# Nanobody substitutions against a DUF3820 family protein

The target is a bacterial DUF3820 family protein.

Target sequence: MSHDTFNPCIESFGDPGELLELATARMPFGKYQGSLLIDLPEPYVVWFANNGFPDGKLGMMLQTVHTIKVNGLEYLFEPLRKWKG

Starting nanobody, numbered sequentially rather than by an antibody scheme: EVQLLESGGGEVQPGGSLRLSCAASGFTFSSYIMSWYRQAPGKQREWVSTISTTGGTDYAESVKGRFTISRDNAKNTLYLQMSSLRAEDTAVYYCAATSGSSTTGSTPDYWGQGTLVTVKP

Predicted structure:
Amino acid sequence: MSHDTFNPCIESFGDPGELLELATARMPFGKYQGSLLIDLPEPYVVWFANNGFPDGKLGMMLQTVHTIKVNGLEYLFEPLRKWKG
Amino acid sequence: EVQLLESGGGEVQPGGSLRLSCAASGFTFSSYIMSWYRQAPGKQREWVSTISTTGGTDYAESVKGRFTISRDNAKNTLYLQMSSLRAEDTAVYYCAATSGSSTTGSTPDYWGQGTLVTVKP
């Protein structure tokens, strides 16, 4: 039975597993291969926005990083950068 | 069985041109980001160029303006047109494929065996 969740922002934003995954995912190819996604330079992430994000989870995470960087919200990454797992 | 098979390597004079090809099979080529890497003797493998699933391209500074990456999704083939070749371009060139389904890896999903490019001094 599907329940209509009236708190989708809480589930999406506050999921510790998704935040941890974003904080620990690394770029698997390209100029910055091996760098954390949250550490990618903004111009590089903008390149994906102009040329297409990858499909799947990597693309969704890069799109999130893009949104945060272009809106000047990089301070949201500071707690994630301190979490070494 | 995934395969990436590079070809087109060989010896060339400085200033010359070569076209590398990478024939792909065993996966949905059009859904993968495709890249070229190279490894010179005694050095670590380095990234050369990437082409996105929609055709957007990016290049290492050392090859920008001289190399052109392209793909033909109908033929499942990746290309690297190399021009104005220099001795420092001598390397084994590798084709690599990356999907967005793995979020824990730090390397491409699949690699070819490589093709040797030698630029004679």

All structures and outcomes here are computed predictions, untested by experiment.

## 1. I33L/P108G

Q: Binder I33, in CDR1, rests against target F29 and P54, while P108, in CDR3, grazes target P28, F29 and Q33. Is predicted binding stronger or weaker with I33L/P108G?

A: Much weaker, so the starting design remains the current lead. The variant cannot be placed reliably on the target. Leucine may fit poorly, or glycine may loosen CDR3, but the effects cannot be separated.

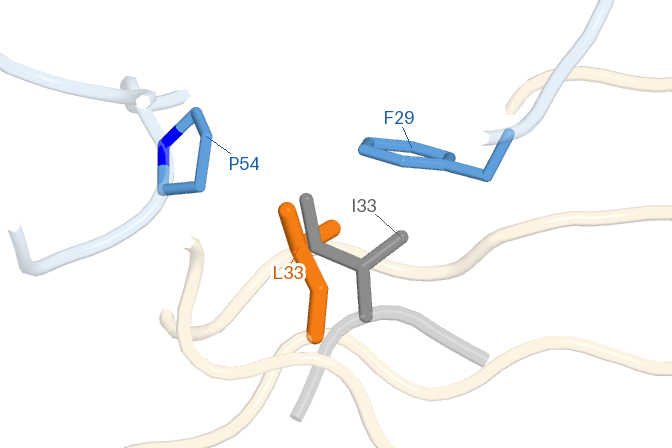
I33L beside target F29 and P54, with the old side chain gray, the new one orange and target residues blue. Dashes in these pictures mark polar contacts in a single prediction; the description keeps to bonds found in a majority of the models.

## 2. G100K/T103K

Q: In CDR3, binder G100 hydrogen-bonds backbone to backbone with target K57 and L58. Binder T103 hydrogen-bonds to target E21 and touches K57 and M61. Would G100K/T103K change predicted binding?

A: Yes, it weakens greatly, and both substitutions are dropped. No dependable pose emerges. Long, positive side chains near target K57 could bring both crowding and repulsion.

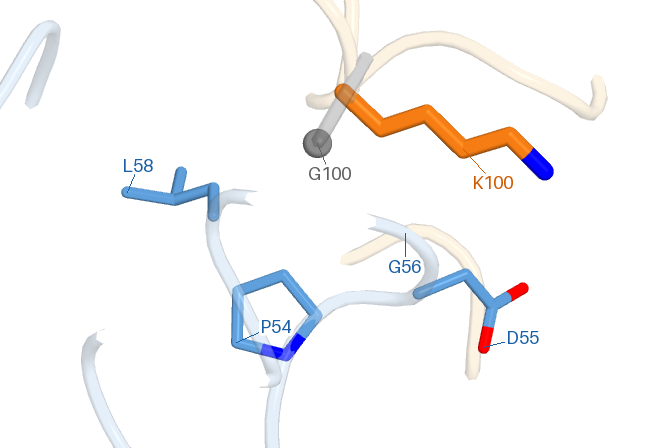
G100K with target P54, D55, G56 and L58.

## 3. T103I

Q: T103I removes the binder hydroxyl that bonds to target E21. Is this variant expected to lose grip?

A: No, its predicted grip is about the same, and the current lead keeps threonine. Isoleucine lies against target E21, K57, L58 and M61, so nonpolar contact may offset the lost hydrogen bond.

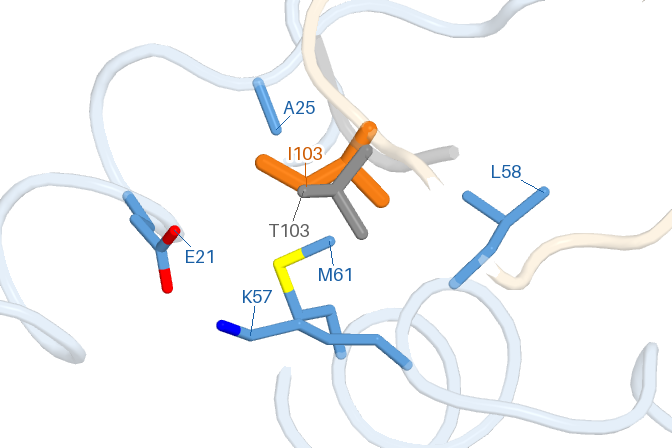
T103I among target E21, K57, L58 and M61.

## 4. I33Y/T107D

Q: Binder I33 contacts target F29 and P54, and T107, in CDR3, only brushes target P28 and Q33. Does I33Y/T107D strengthen the modelled hold?

A: Yes, predicted binding strengthens, and this variant becomes the current lead. Binder Y33 keeps the old contacts, reaches target W47 and F48, and hydrogen-bonds to the backbone of target G52. Binder D107 hydrogen-bonds to target Q33. Tyrosine seems well suited to an aromatic patch edged by exposed backbone, though either substitution could account for the gain.

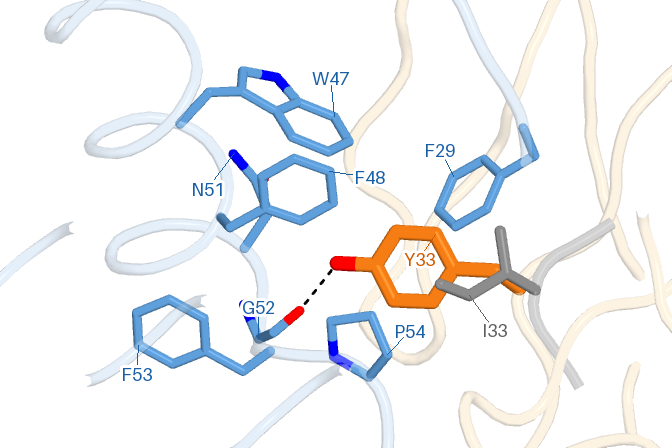
I33Y with target F29, W47, F48, G52 and P54.

## 5. Y33L/T54L

Q: Binder Y33 now spans that aromatic patch, and T54, in CDR2, hydrogen-bonds to the backbone of target N51. Is predicted binding impaired by Y33L/T54L?

A: Yes, severely, and the current lead stands. Binder L33 reaches only target F29 and P54, L54 leans on target G52, and framework Y37 stops packing against target Q33. Leucine can replace neither side-chain hydrogen bond, which, with the reduced aromatic contact, probably explains the loss.

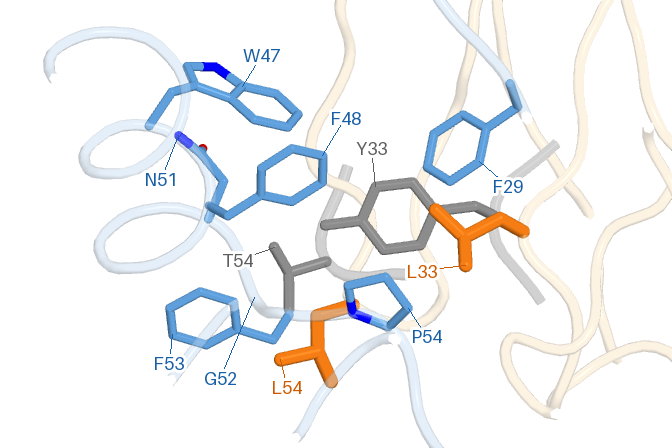
Y33L/T54L near target F29, W47, F48, N51, G52 and P54.

## 6. G56Y/S106Q

Q: Binder G56, in CDR2, skims target W47 and N51, while the backbone of S106, in CDR3, hydrogen-bonds to target Q33. Which describes predicted binding with G56Y/S106Q: stronger or weaker?

A: Far weaker, so neither substitution is kept. There is no trustworthy pose to explain why. The CDR2 loop may need glycine's small size or flexibility, but the glutamine could also contribute.

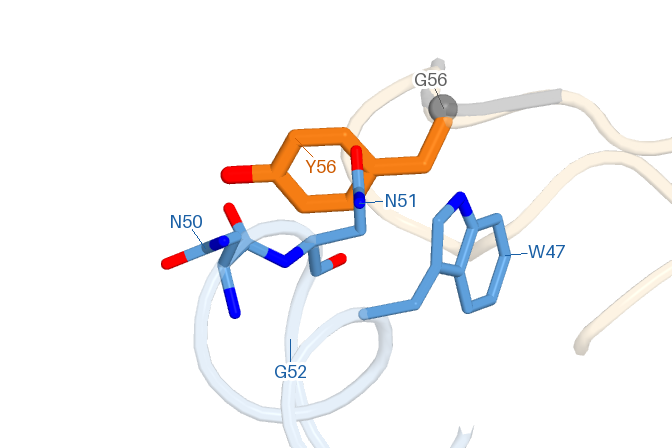
G56Y, overlaid on the earlier design's pose, near target W47, N50, N51 and G52.

## 7. S101H/D107F

Q: In CDR3, binder S101 lightly touches target D55, and binder D107 hydrogen-bonds to target Q33. Would S101H/D107F be expected to bind differently from the current lead?

A: Yes, it is predicted to bind more weakly and is set aside. Binder H101 meets target G56, F107 meets target P28, and binder D58 gains a salt bridge to target K31. However, binder positions 106 and 107 both lose their hydrogen bonds to target Q33, which may matter more than the new contacts.

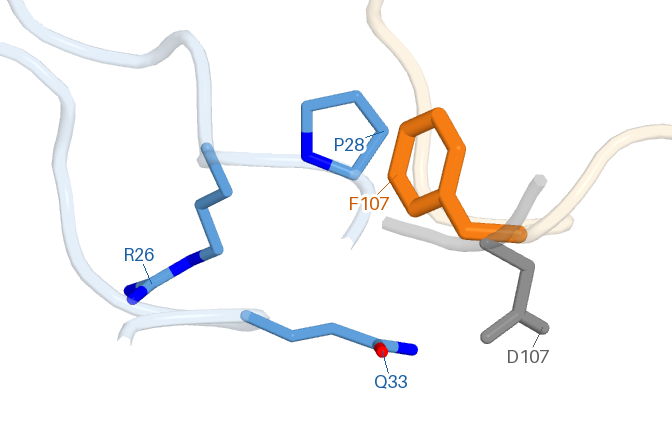
D107F beside target R26, P28 and Q33.

## 8. T98H/G100Y

Q: Binder T98, in CDR3, sits against target F29, and G100 pairs with the backbone of target K57 and L58. Would the T98H/G100Y variant lose predicted grip?

A: Yes, its modelled grip loosens, leaving the current lead in place. Binder H98 touches target P28 and F29, and S106 picks up target R26. Binder Y100 covers target P54, D55 and L58, keeping the backbone bond to K57 but losing the one to L58. Disturbed backbone pairing may outweigh the added packing, although histidine could share the blame.

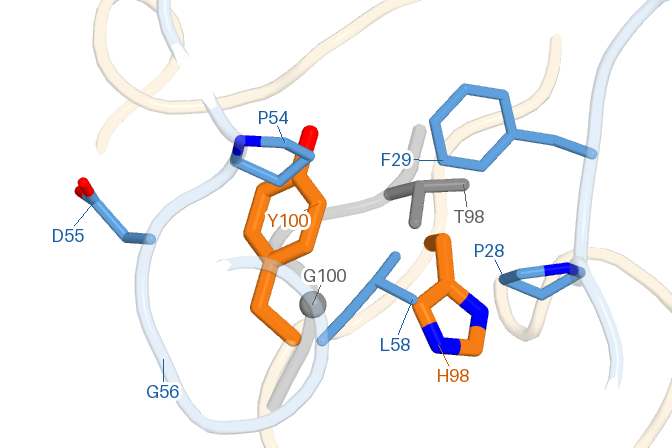
T98H/G100Y with target P28, F29, P54, D55 and L58.

## 9. D58L

Q: Binder D58, in CDR2, lies against target W47. Does D58L strengthen the predicted hold on the target?

A: Yes, computed binding is stronger, and D58L joins the current lead. Leucine contacts both Y44 and W47 on a target helix. These aromatic rings probably suit a hydrocarbon side chain better than a carboxylate, which is costly to shield from water.

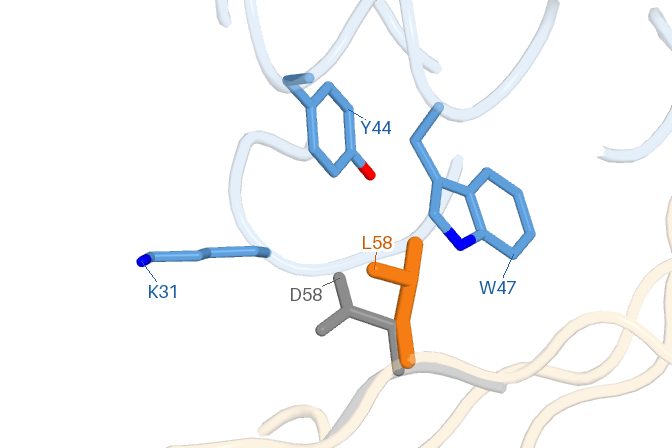
D58L beside target K31, Y44 and W47.

## 10. G56W

Q: Binder G56 makes only glancing contact with target W47 and N51. Is modelled binding impaired by G56W?

A: Yes, greatly, so glycine stays. The variant has no convincing placement on the target. This single substitution, together with variant 6, suggests that a large ring here crowds the interface or distorts CDR2.

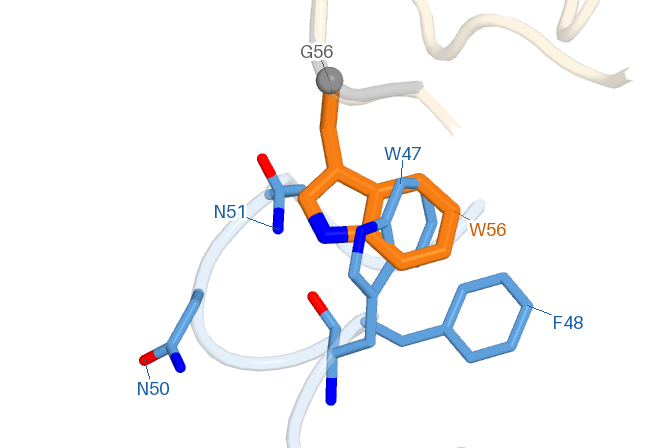
G56W, overlaid on the earlier design's pose, near target W47, F48, N50 and N51.

## 11. S101R/S106T

Q: Binder S101 just reaches target D55, and the S106 backbone bonds to target Q33. Is the S101R/S106T variant's predicted binding stronger or weaker?

A: Stronger, making it the current lead. Binder R101 lies along target D55 and forms a salt bridge with it. Binder T106 keeps the backbone bond and adds contact with target R26. Charge pairing and the extra methyl group may both help, apparently outweighing the packing that binder Y37 loses with target Q33, and binder T103 with target K57 and M61.

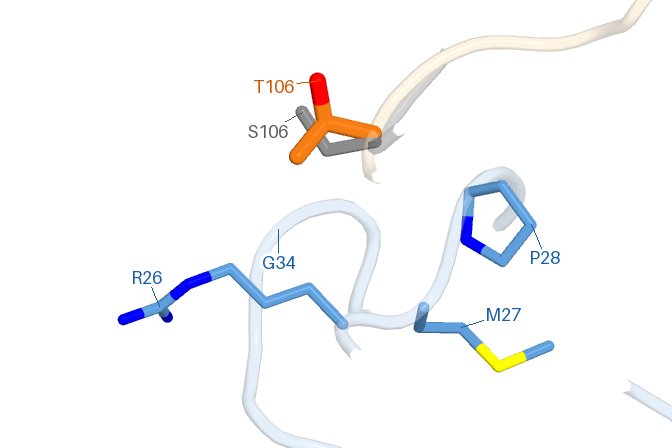
S106T with target R26, M27, P28 and G34.

## 12. S99A/R101D

Q: In CDR3, binder S99 bonds backbone to backbone with target D55, the salt-bridge partner of binder R101. Would S99A/R101D alter predicted binding?

A: Yes, it weakens, and the current lead is retained. Both new residues merely graze the target loop, and the backbone bond and salt bridge disappear, although binder Y37 and T103 recover their packing. Repulsion between binder D101 and target D55 is a plausible cause, but alanine's share is unknown.

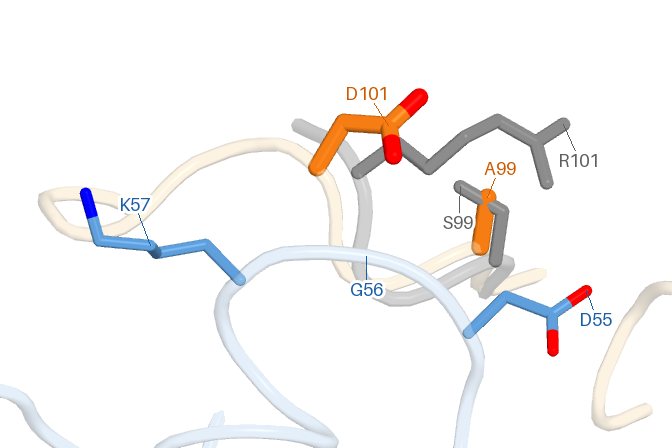
S99A/R101D near target D55, G56 and K57.

## 13. Y33M/S52N

Q: Binder Y33 engages target F29, W47, F48, G52 and P54. Binder S52, in CDR2, touches target N51 and hydrogen-bonds to its backbone. Is Y33M/S52N expected to cost grip?

A: Yes, predicted grip loosens sharply, and the variant is discarded. Its pose is too uncertain to show new contacts. Methionine lacks tyrosine's ring and hydroxyl, and asparagine needs more room than serine, so either could be responsible.

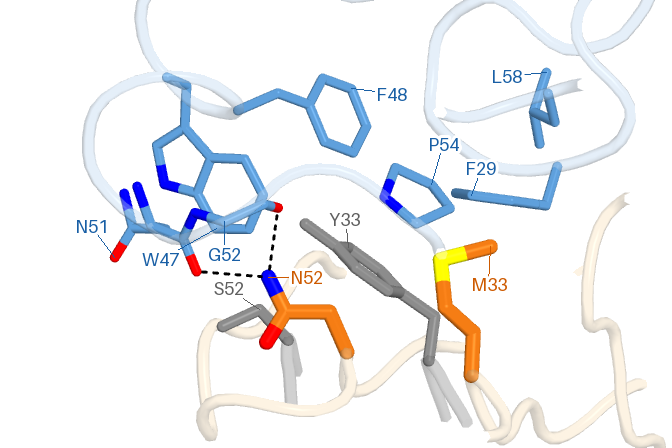
Y33M/S52N with target F29, W47, F48, N51, G52 and P54.

## 14. G100W

Q: Binder G100 holds target K57 and L58 through backbone alone. Does G100W strengthen predicted binding?

A: No, it becomes far weaker, and the current lead is unchanged. Tryptophan keeps those bonds and contacts target M27, P28, F29, F48, P54, L58 and L62, while binder Y37, T98 and T103 also gain packing. Yet binder Y33 loses target W47, and binder S52 and S99 lose their hydrogen bonds to target N51 and D55, respectively. The ring seems to fit only by displacing other parts of the interface.

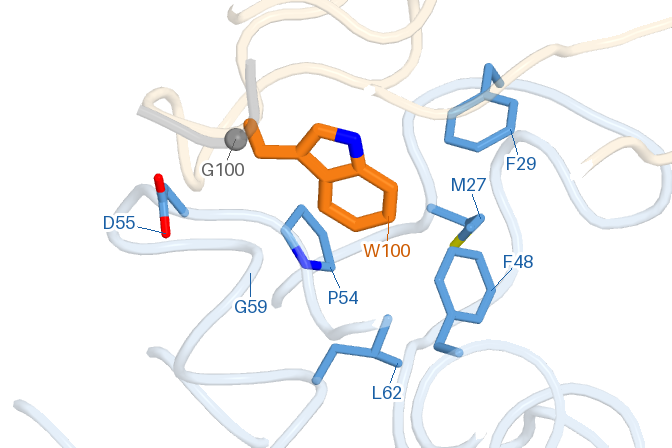
G100W among target M27, F29, F48, P54 and L62.

## 15. G100F

Q: G100F puts a phenyl ring on the binder residue that pairs with the backbone of target K57 and L58. Is predicted binding impaired?

A: Yes, heavily, and the substitution is rejected. No reliable pose is available, so contacts cannot explain the result. Crowding would be consistent with the other substitutions at this position.

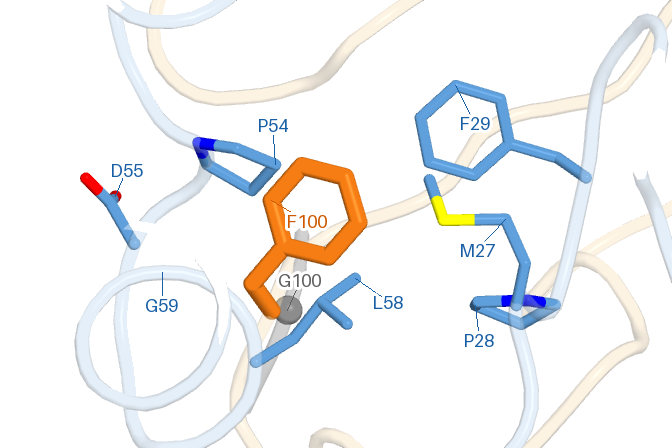
G100F, overlaid on the earlier design's pose, near target M27, P28, F29, P54 and L58.

## 16. G100Y

Q: Binder G100, bonded to target K57 and L58, sits between S99 and R101, which both engage target D55. With G100Y alone, is predicted binding stronger or weaker?

A: Much weaker, so glycine is kept. Tyrosine rests on target P54, D55 and L58, and binder Y37 and T103 regain some packing. However, the backbone bonds from binder positions 99 and 100 vanish, along with the R101 salt bridge. The bulk probably pries this stretch of CDR3 off the target.

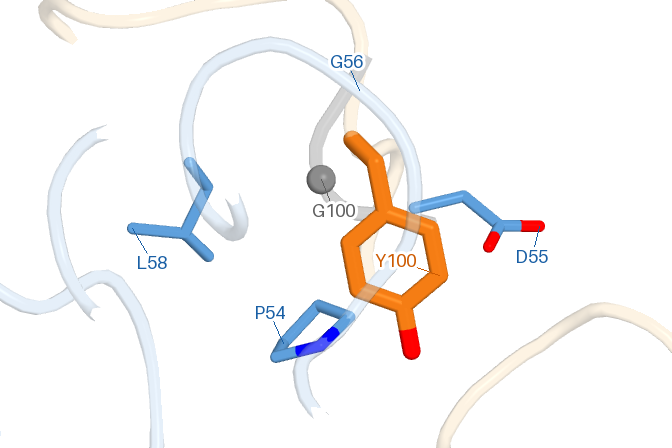
G100Y beside target P54, D55, G56 and L58.

## What this target wants from a binder

The best design carries I33Y/D58L/S101R/S106T/T107D. Its interface is confidently modelled, and it is predicted to bind far better than the start.

Final sequence: EVQLLESGGGEVQPGGSLRLSCAASGFTFSSYYMSWYRQAPGKQREWVSTISTTGGTLYAESVKGRFTISRDNAKNTLYLQMSSLRAEDTAVYYCAATSGRSTTGTDPDYWGQGTLVTVKP

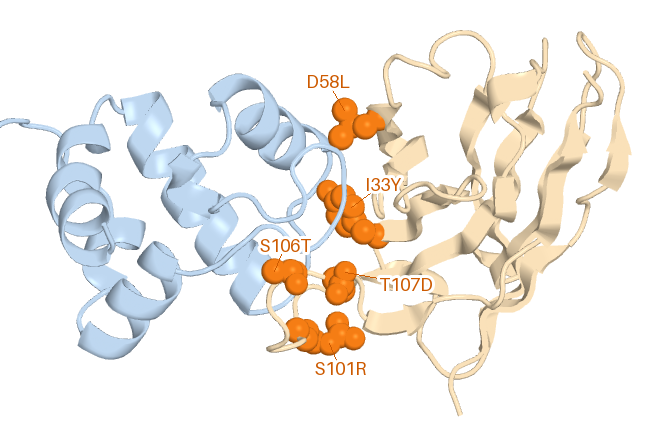
The final complex, with the target pale blue, the binder pale orange and side chains that differ from the start as orange spheres.

The predictions favor covering the target's aromatic surface. Tyrosine at binder position 33 spans target F29, W47, F48 and P54 while bonding to the G52 backbone, and leucine at binder position 58 meets target Y44 and W47. Binder W47, T50 and T98 add packing along target F29 to K31.

Around this surface, they favor polar partners. Binder S52 and T54 bond to the backbone of target N51, while binder Y37, D107 and the T106 backbone bond to target Q33. Binder S99 and G100 pair with the target backbone, and a positive side chain at 101 complements target D55. The preferences at these positions, apart from 58 and 100, rest on paired substitutions or on contacts alone. Binder position 103 accepts threonine or isoleucine.

The predictions disfavor bulky replacements for binder G56 and G100, and variants that give up the ring at 33 or put a negative charge at 101. Extra packing tends to be a poor trade here when it breaks the surrounding hydrogen bonds.